# Design review of an antibody Fv against a Bacillus DUF3903 protein

The target is a DUF3903 domain-containing protein from Bacillus, possibly just one domain of it: MIHRYEIEFSIMYGGKVTNLQSTIIPASSLEEANEKLQSEVKRRLGTCRVKIDTASLCSSEDGRYIIEPK

The starting Fv, numbered sequentially along each chain, is: VH: EVQLVESGGGLVQPGGSLRLSCAASGFYIAFNVIHWVRQAPGKGLEWVASINQLLGSTYYADSVKGRFTISADTSKNTAYLQMNSLRAEDTAVYYCARFGGSISQRTKVYWGQGTLVTVSS VL: DIQMTQSPSSLSASVGDRVTITCRASQSIYNYLAWYQQKPGKAPKLLIYSASKLQSGVPSRFSGSRSGTDFTLTISSLQPEDFATYYCQQSYSYLRTFGQGTKVEIK

This is the structural model for those sequences.
């Protein structure tokens, strides 16, 4: 089943850190949503580091799952 | 230091076209959903279009479907709204915006200053 | 499209009054509802996100609540700087639709 996940993250590359950003990713699990985000960022920017701040399930009133930053 | 700067507004006749630009700094539009919202003189806010460049998705209000096209050039960090077949009722201040996430206070909402589009004979 | 029906369209109130503005969503949007304040000639300012969470820097006299598809913005004691137009916005979908707005005027 495809759900909507909201992920808040920042990107580190070239000595810069972006402001905190958010996006919504359709996925069947939180793990898949995270993998999609990491893959898309690497595909677009090459070598960089994505620091995930929070992730949550959008379709639930309180279905938020906090991912520890890397 | 986050900024959204709209440009390209002006006076145009009915049936004409304009392209609005939204130049972003302080964040990458490639990883954010960018929205256009308009406000007719003395009227309320009306969402117009959105682009999720990361996923390649675009969305339009029924009032503009088929006439307006939202796009982005990630190399210039700029979003665009191509407006064709303009009508008098499209007269408004057009804002571009990045809306924050719904989870926490750390993702902030940003609006541009707006650009005026006047559609009049 | 998710329709947001906002009421009232305008109201008159005195400084110190309790003001209540409501929005109804045409379908479930869970807690994905924001409230904005707008003054003439300016872009809207976020007050409340996630239906009830206060944005940083917003005075605590502002609060939001939800009951099903009905959402309420409350100003507990109206101040002179609160005379403005207020909008709800659903944040459940990419179609970030707004309510029609409520103009709060000095009585």
């Amino acid at each position: 089943m495809i759900h909507r996940y909201e992920i808040e993250f920042s990107i580190m590359y070239g000595g810069k850190v972006t402001n905190l950003q958010s996006t919504i990713i359709p996925a069947s699990s939180l793990e898949e949503a995270n993998e999609k985000l990491q893959s898309e960022v690497k595909r677009r920017l090459g070598t960089c580091r994505v620091k995930i701040d929070t992730a949550s399930l959008c379709s639930s009133e309180d279905g938020r799952y906090i991912i520890e930053p890397k | 230091e986050v900024q959204l700067v709209e440009s390209g507004g002006g006076l145009v006749q009915p049936g004409g076209s304009l392209r609005l630009s939204c130049a972003a700094s302080g964040f990458y539009i490639a990883f954010n959903v960018i929205h256009w919202v308009r406000q007719a003189p003395g009227k309320g806010l009306e969402w117009v279009a959105s682009i999720n460049q990361l996923l390649g998705s675009t969305y339009y209000a029924d009032s503009v479907k088929g006439r307006f096209t939202i796009s982005a050039d990630t190399s210039k960090n700029t979003a665009y709204l191509q407006m064709n077949s303009l009508r008098a009722e499209d007269t408004a201040v057009y804002y571009c915006a990045r809306f924050g996430g719904s989870i926490s206070q750390r993702t902030k909402v940003y609006w541009g200053q707006g650009t005026l589009v006047t559609v009049s004979s | 499209d998710i329709q947001m029906t906002q009421s009232p369209s305008s109201l008159s109130a005195s400084v110190g009054d309790r003001v209540t503005i409501t929005c109804r969503a045409s379908q479930s949007i869970y807690n994905y509802l924001a409230w904005y304040q707008q003054k003439p000639g300016k872009a809207p300012k976020l007050l409340i996100y996630s239906a009830s969470k206060l944005q940083s820097g917003v005075p605590s006299r502002f609060s939001g609540s939800r009951s099903g598809t009905d959402f309420t913005l409350t100003i507990s004691s109206l101040q002179p700087e609160d005379f403005a137009t207020y909008y709800c916005q659903q944040s459940y979908s990419y179609l970030r639709t707004f309510g029609q707005g409520t103009k709060v005027e000095i009585k």

All structures and effects on binding described here are computed predictions, not measurements.

## Heavy CDR1, heavy CDR3 and the light loops

The first mutant is heavy Gly26Tyr/Ile103Lys, in CDR1 and CDR3. The starting design, which is the initial incumbent, cannot be placed reliably on the target, so neither old residue has assignable contacts. Predicted binding stays about the same, and the changes are dropped. The added ring and positive charge leave the placement unresolved.

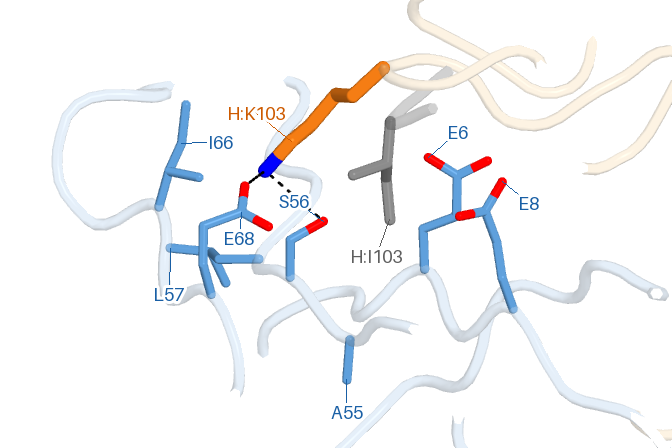
Heavy Ile103Lys is shown near target Glu6, Glu8 and Ser56, with the old side chain gray, the new one orange and target residues blue. Each close-up shows one of several predicted models, with close polar atoms joined by dashes; the text follows the consensus of the predictions, so the two can differ.

Heavy Ser104Gly/light Tyr32Phe removes a hydroxyl from both heavy CDR3 and light CDR1, again at residues without defined partners. The mutant comes out level in the prediction and is not kept. Its position on the target is still too uncertain to interpret.

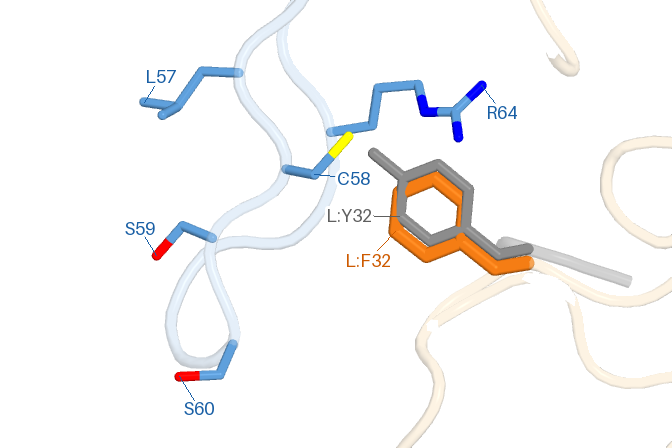
Light Tyr32Phe is shown with target Cys58, Ser59 and Ser60.

Light Tyr32Trp/Tyr94Val enlarges a ring in CDR1 and removes one from CDR3. Neither tyrosine has a dependable contact in the incumbent. The pair makes no appreciable difference to predicted binding, so the starting design stays. No trustworthy arrangement of the complex emerges.

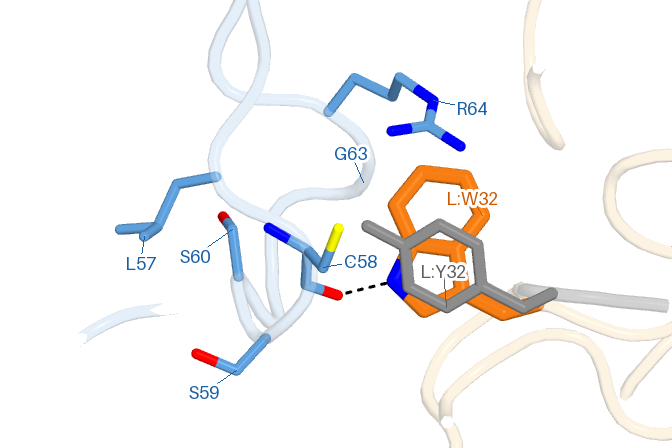
Light Tyr32Trp is shown with target Cys58, Ser59, Ser60 and Arg64.

Heavy Gln105Gly removes a CDR3 side chain whose contacts are likewise undefined. The change is predicted to improve binding, and this mutant becomes the incumbent. The Fv now has a credible placement, although the glycine makes no lasting contact with the target. Its effect is probably indirect: glycine allows backbone angles that could help its neighbors reach the target's strands.

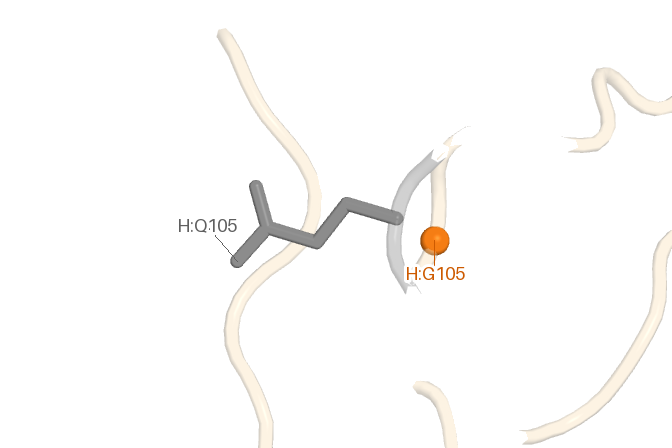
Heavy Gln105Gly is shown with no target residue near enough to draw.

## Heavy CDR3 and the target's acidic strand

Heavy Val33Ile/Ser102Ile puts an isoleucine in both CDR1 and CDR3. The valine has no consistent partner, while the serine's backbone hydrogen-bonds to target Glu6. This mutant comes out ahead in the prediction, and both changes are carried forward.

Heavy Ile102 keeps the backbone bond and rests against target Ile24, while heavy Ile33 grazes target Thr23. Heavy Val2, Tyr28 and Leu54 gain contacts with target Asn19, Leu45 and Ile25, respectively, and heavy Ile103 leaves target Glu8, Thr54 and Ala55. Covering more nonpolar surface may explain the gain, but neither change is tested alone.

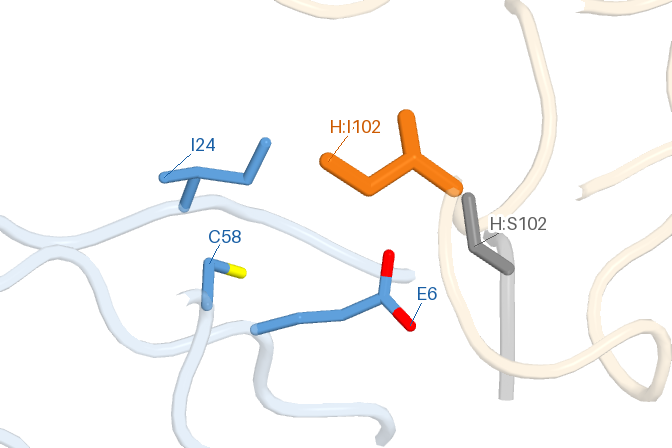
Heavy Ser102Ile is shown with target Glu6, Ile24 and Cys58.

In heavy Gly101Tyr/light Tyr30Thr, the glycine being replaced lightly contacts target Glu6 and Ser22, and the old tyrosine lies against target Ser60 and Glu61. The pair is predicted to impair binding severely and is discarded. The Fv can no longer be placed with confidence. A ring at heavy 101 may crowd the strands, though losing the light-chain ring could also contribute.

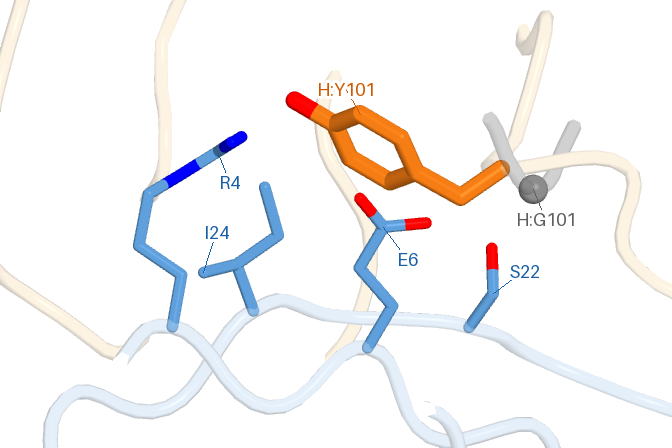
Heavy Gly101Tyr is shown with target Arg4, Glu6, Ser22 and Ile24.

Heavy Thr107Asn replaces a residue that hydrogen-bonds to target Glu8 through both backbone and side chain and fits against target Gln21 and Ser22. The prediction puts it far behind, so threonine stays. Asparagine only skims those residues and target Leu20. Heavy Ile33 gains contact with target Ile24, but heavy Arg98, Ile103 and Ser104 lose interactions with target Asn19, Cys58 and Glu6, respectively. Threonine's compact pairing of hydroxyl and methyl probably seats the loop in a way the amide cannot.

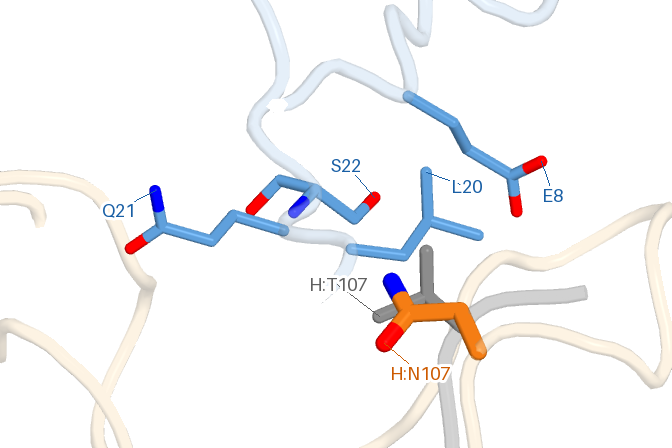
Heavy Thr107Asn is shown with target Glu8, Leu20, Gln21 and Ser22.

Heavy Ser104Asp changes a serine whose backbone bonds to target Glu6 and whose hydroxyl bonds to target Glu8. Predicted binding is greatly impaired, and the incumbent stands. The mutant has no reliable placement. The likely cause is that a hydrogen-bond donor becomes a negative charge beside the target's glutamates.

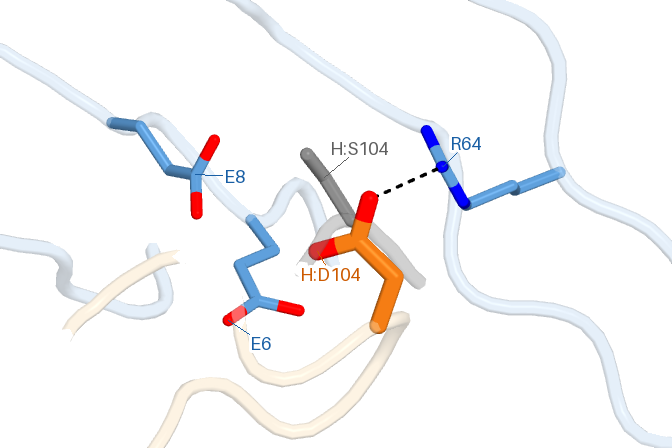
Heavy Ser104Asp is shown with target Glu6, Glu8 and Arg64.

## The light-chain edge

Light Tyr94Leu replaces a CDR3 ring in marginal contact with target Arg4, Ile24 and Pro26. It comes out behind in the prediction and is dropped. Leucine finds no stable partner, light Tyr30 leaves target Ser60, and hydrogen bonds disappear from light Tyr32 to target Ser59 and from heavy Ser104 to target Glu6. These scattered losses suggest a shift in how the Fv sits, which the ring's faint contacts do not readily explain.

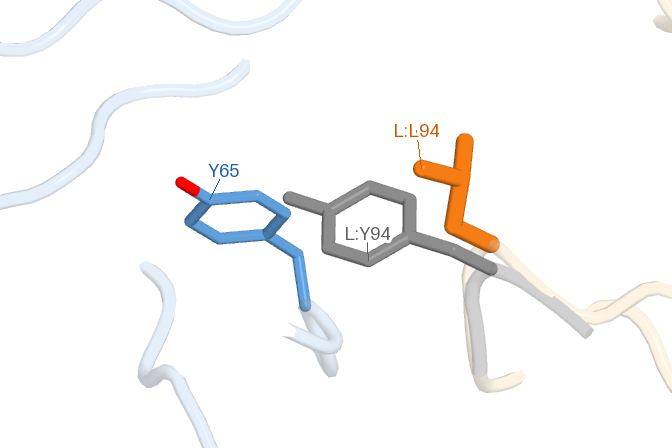
Light Tyr94Leu is shown with target Tyr65, with the old binder superimposed on the new pose.

Light Tyr30Gln/Tyr32Gln exchanges two CDR1 rings for flexible amides. The first ring lies against target Ser60 and Glu61, and the second hydrogen-bonds to the backbone of target Ser59. The changes are predicted to impair binding, and both tyrosines remain.

Light Gln30 has no persistent contact, and light Gln32 just reaches target Arg4. Heavy Tyr28 and Phe31 gain interactions with target Gln21 and Glu40, respectively, while heavy Thr107 loses its backbone bond to target Glu8. One or both rings may help brace the Fv against the target loop.

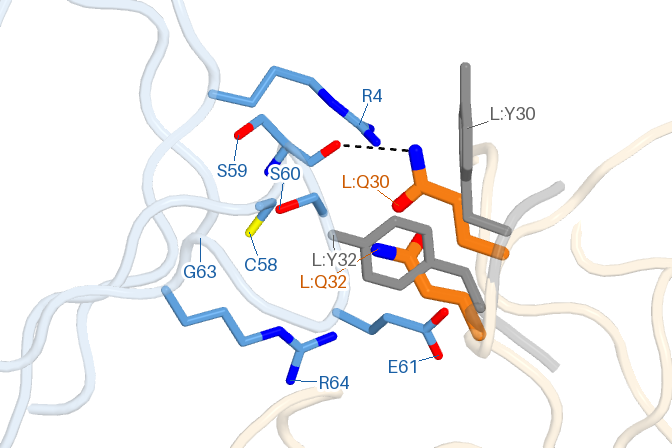
Light Tyr30Gln/Tyr32Gln is shown with target Arg4, Ser59, Ser60 and Glu61.

## The heavy loops along the target's strands

Heavy Leu55Glu puts a charge on a CDR2 residue that rests on target Pro26. The mutant falls behind in the prediction and is set aside. Glutamate still meets the proline, and heavy Phe31 and Leu54 gain contacts with target Thr23. However, heavy Gln53, Arg98 and Thr107 lose hydrogen bonds to target Arg44, Asn19 and Glu8, respectively. A carboxylate is plausibly a poor match for this nonpolar spot.

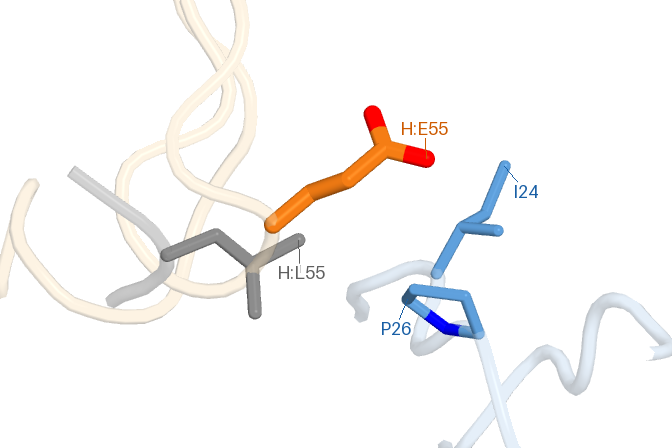
Heavy Leu55Glu is shown with target Ile24 and Pro26.

Heavy Leu55Val/Gly101Ser shortens that same leucine on target Pro26 and adds a hydroxyl where glycine brushes target Glu6 and Ser22. Together they are predicted to improve binding, giving a new incumbent.

Valine keeps the proline contact, and serine both touches and hydrogen-bonds to target Glu8. Heavy Arg106 gains a salt bridge to that glutamate, heavy Ile33 meets target Ile24, and heavy Thr74 bonds to target Arg44 as heavy Gln53 loses its bond there. Heavy Val2 and Arg98 lose interactions with target Asn19. A small donor at heavy 101 may fit where tyrosine would not, and valine, unlike glutamate, keeps heavy 55 nonpolar. Their separate contributions are unknown.

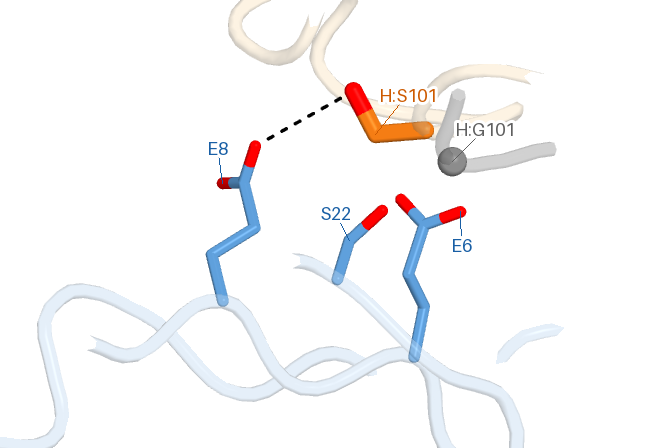
Heavy Gly101Ser is shown with target Glu6, Glu8 and Ser22.

Heavy Ile29Val/Arg106Lys alters a CDR1 isoleucine without a regular target contact and a CDR3 arginine that forms salt bridges with target Glu8 and Asp53. The prediction places this mutant ahead, and both changes are kept.

Valine also lacks a steady partner. Lysine retains the bridge to target Asp53 and lies along target Leu20. Heavy Thr107 recovers its backbone bond to target Glu8, and heavy Asn32 meets target Gln21. The slimmer cation may leave more room around the glutamate, although an indirect effect of valine is also possible.

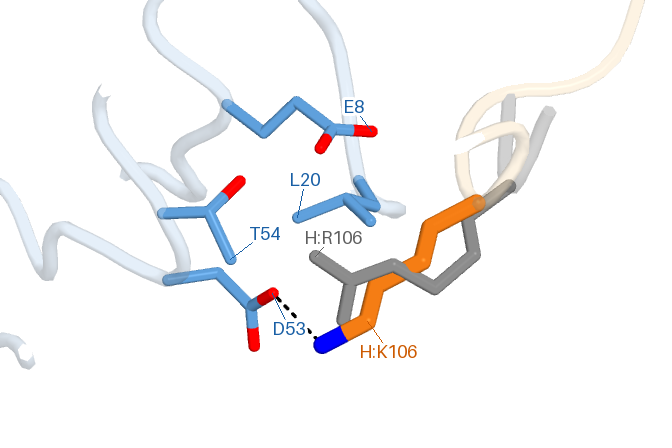
Heavy Arg106Lys is shown with target Glu8, Leu20, Asp53 and Thr54.

Heavy Tyr28Ile replaces a CDR1 ring that sits against target Ile11, Thr18 and Leu45. Predicted binding improves, and the mutant takes over as incumbent.

Isoleucine contacts target Gln21 through its side chain and a backbone hydrogen bond. Heavy Gly26, Asn32 and Asn52 gain hydrogen bonds to target Asn19, Ser22 and Thr23, respectively. Some packing is lost, including heavy Phe31 on target Glu40 and heavy Lys106 on target Leu20. The smaller, beta-branched residue probably lets CDR1 settle along the strand.

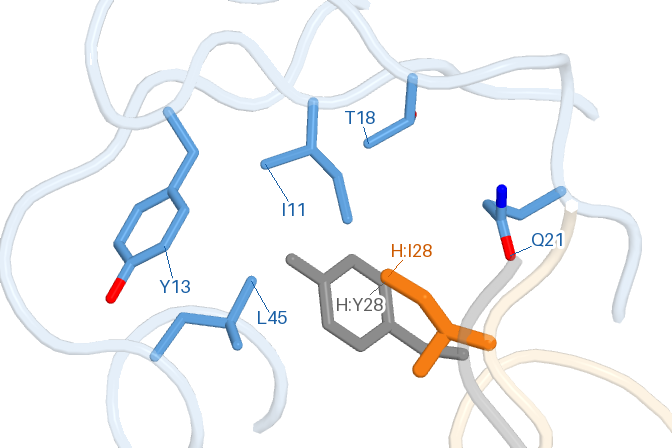
Heavy Tyr28Ile is shown with target Ile11, Thr18, Gln21 and Leu45.

## The CDR3 loops and heavy CDR2

Heavy Ile103Ser/light Tyr94Ser shrinks a side chain in each CDR3. The isoleucine lies against target Ser56 and Cys58, with its backbone bonded to target Glu6, and the tyrosine now leans on target Arg4. Binding is predicted to be about unchanged, so the incumbent is retained.

Heavy Ser103 keeps the backbone bond and adds a hydroxyl bond to target Glu6, while light Ser94 has no sustained contact. Heavy Ser101 and Ile102 gain packing with target Glu8 and Cys58, respectively. These gains may offset the loss of the larger side chains.

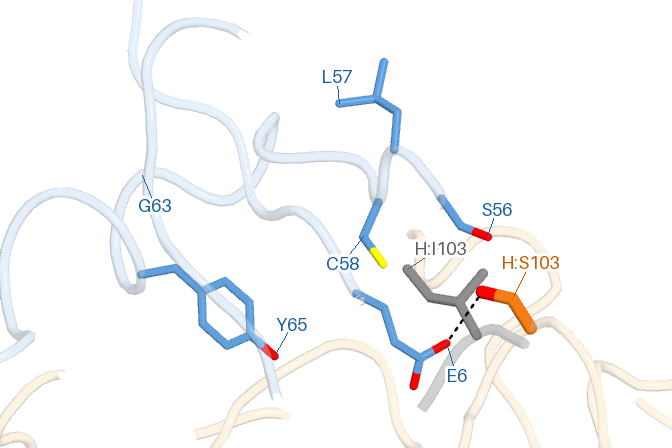
Heavy Ile103Ser is shown with target Glu6, Ser56 and Cys58.

Heavy Leu54Pro changes a CDR2 leucine that contacts both target Ile25 on a strand and target Glu40 on the helix. It comes out far behind in the prediction and is rejected. Proline meets target Thr23 instead. Heavy Ile28 and Asn32 lose their packing with target Gln21, and the latter loses its bond to target Ser22, although heavy Phe31, Ser101 and Thr107 gain contacts. Proline probably cannot span strand and helix, and its constrained backbone may disturb neighboring CDR1.

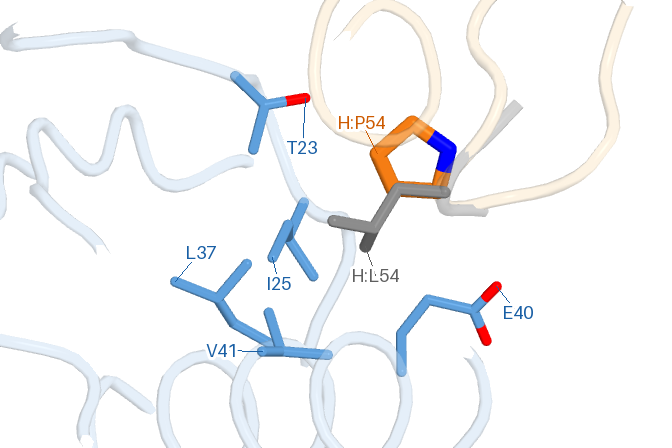
Heavy Leu54Pro is shown with target Thr23, Ile25, Leu37, Glu40 and Val41.

## The whole interface

The best design is heavy Tyr28Ile/Ile29Val/Val33Ile/Leu55Val/Gly101Ser/Ser102Ile/Gln105Gly/Arg106Lys with the original light chain. It comes out far ahead of the start in the prediction and has a confidently modelled interface.

Its sequence is: VH: EVQLVESGGGLVQPGGSLRLSCAASGFIVAFNIIHWVRQAPGKGLEWVASINQLVGSTYYADSVKGRFTISADTSKNTAYLQMNSLRAEDTAVYYCARFGSIISGKTKVYWGQGTLVTVSS VL: DIQMTQSPSSLSASVGDRVTITCRASQSIYNYLAWYQQKPGKAPKLLIYSASKLQSGVPSRFSGSRSGTDFTLTISSLQPEDFATYYCQQSYSYLRTFGQGTKVEIK

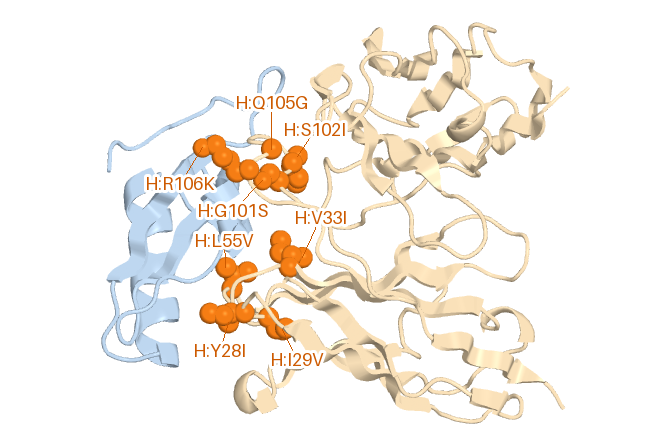
The final complex is shown with the target pale blue, the binder pale orange and side chains that differ from the start as orange spheres.

The predictions favor a heavy CDR3 that offers hydrogen-bond donors to target Glu6 and Glu8, using serines at heavy 101 and 104 and the backbone of heavy 102 to 104. They also favor glycine at heavy 105, a lysine at heavy 106 facing target Asp53, and threonine at heavy 107.

Along target Asn19 to Pro26, the preferred design combines hydrogen bonds from heavy Gly26, Ile28, Asn32 and Asn52 with aliphatic side chains at heavy 28, 33, 54 and 55. Heavy Phe31, never varied, places a ring between target Phe9 and Ile11 and the helix at target Val41, Arg44 and Leu45. At the edge, the predictions support keeping the light CDR1 tyrosines, and light Arg66 pairs with target Glu61.

The predictions disfavor acids at heavy 55 and 104, proline at heavy 54, asparagine at heavy 107, and tyrosine at heavy 101 combined with threonine at light 30. Leucine at light 94 is also disfavored, although serine is tolerated there alongside serine at heavy 103.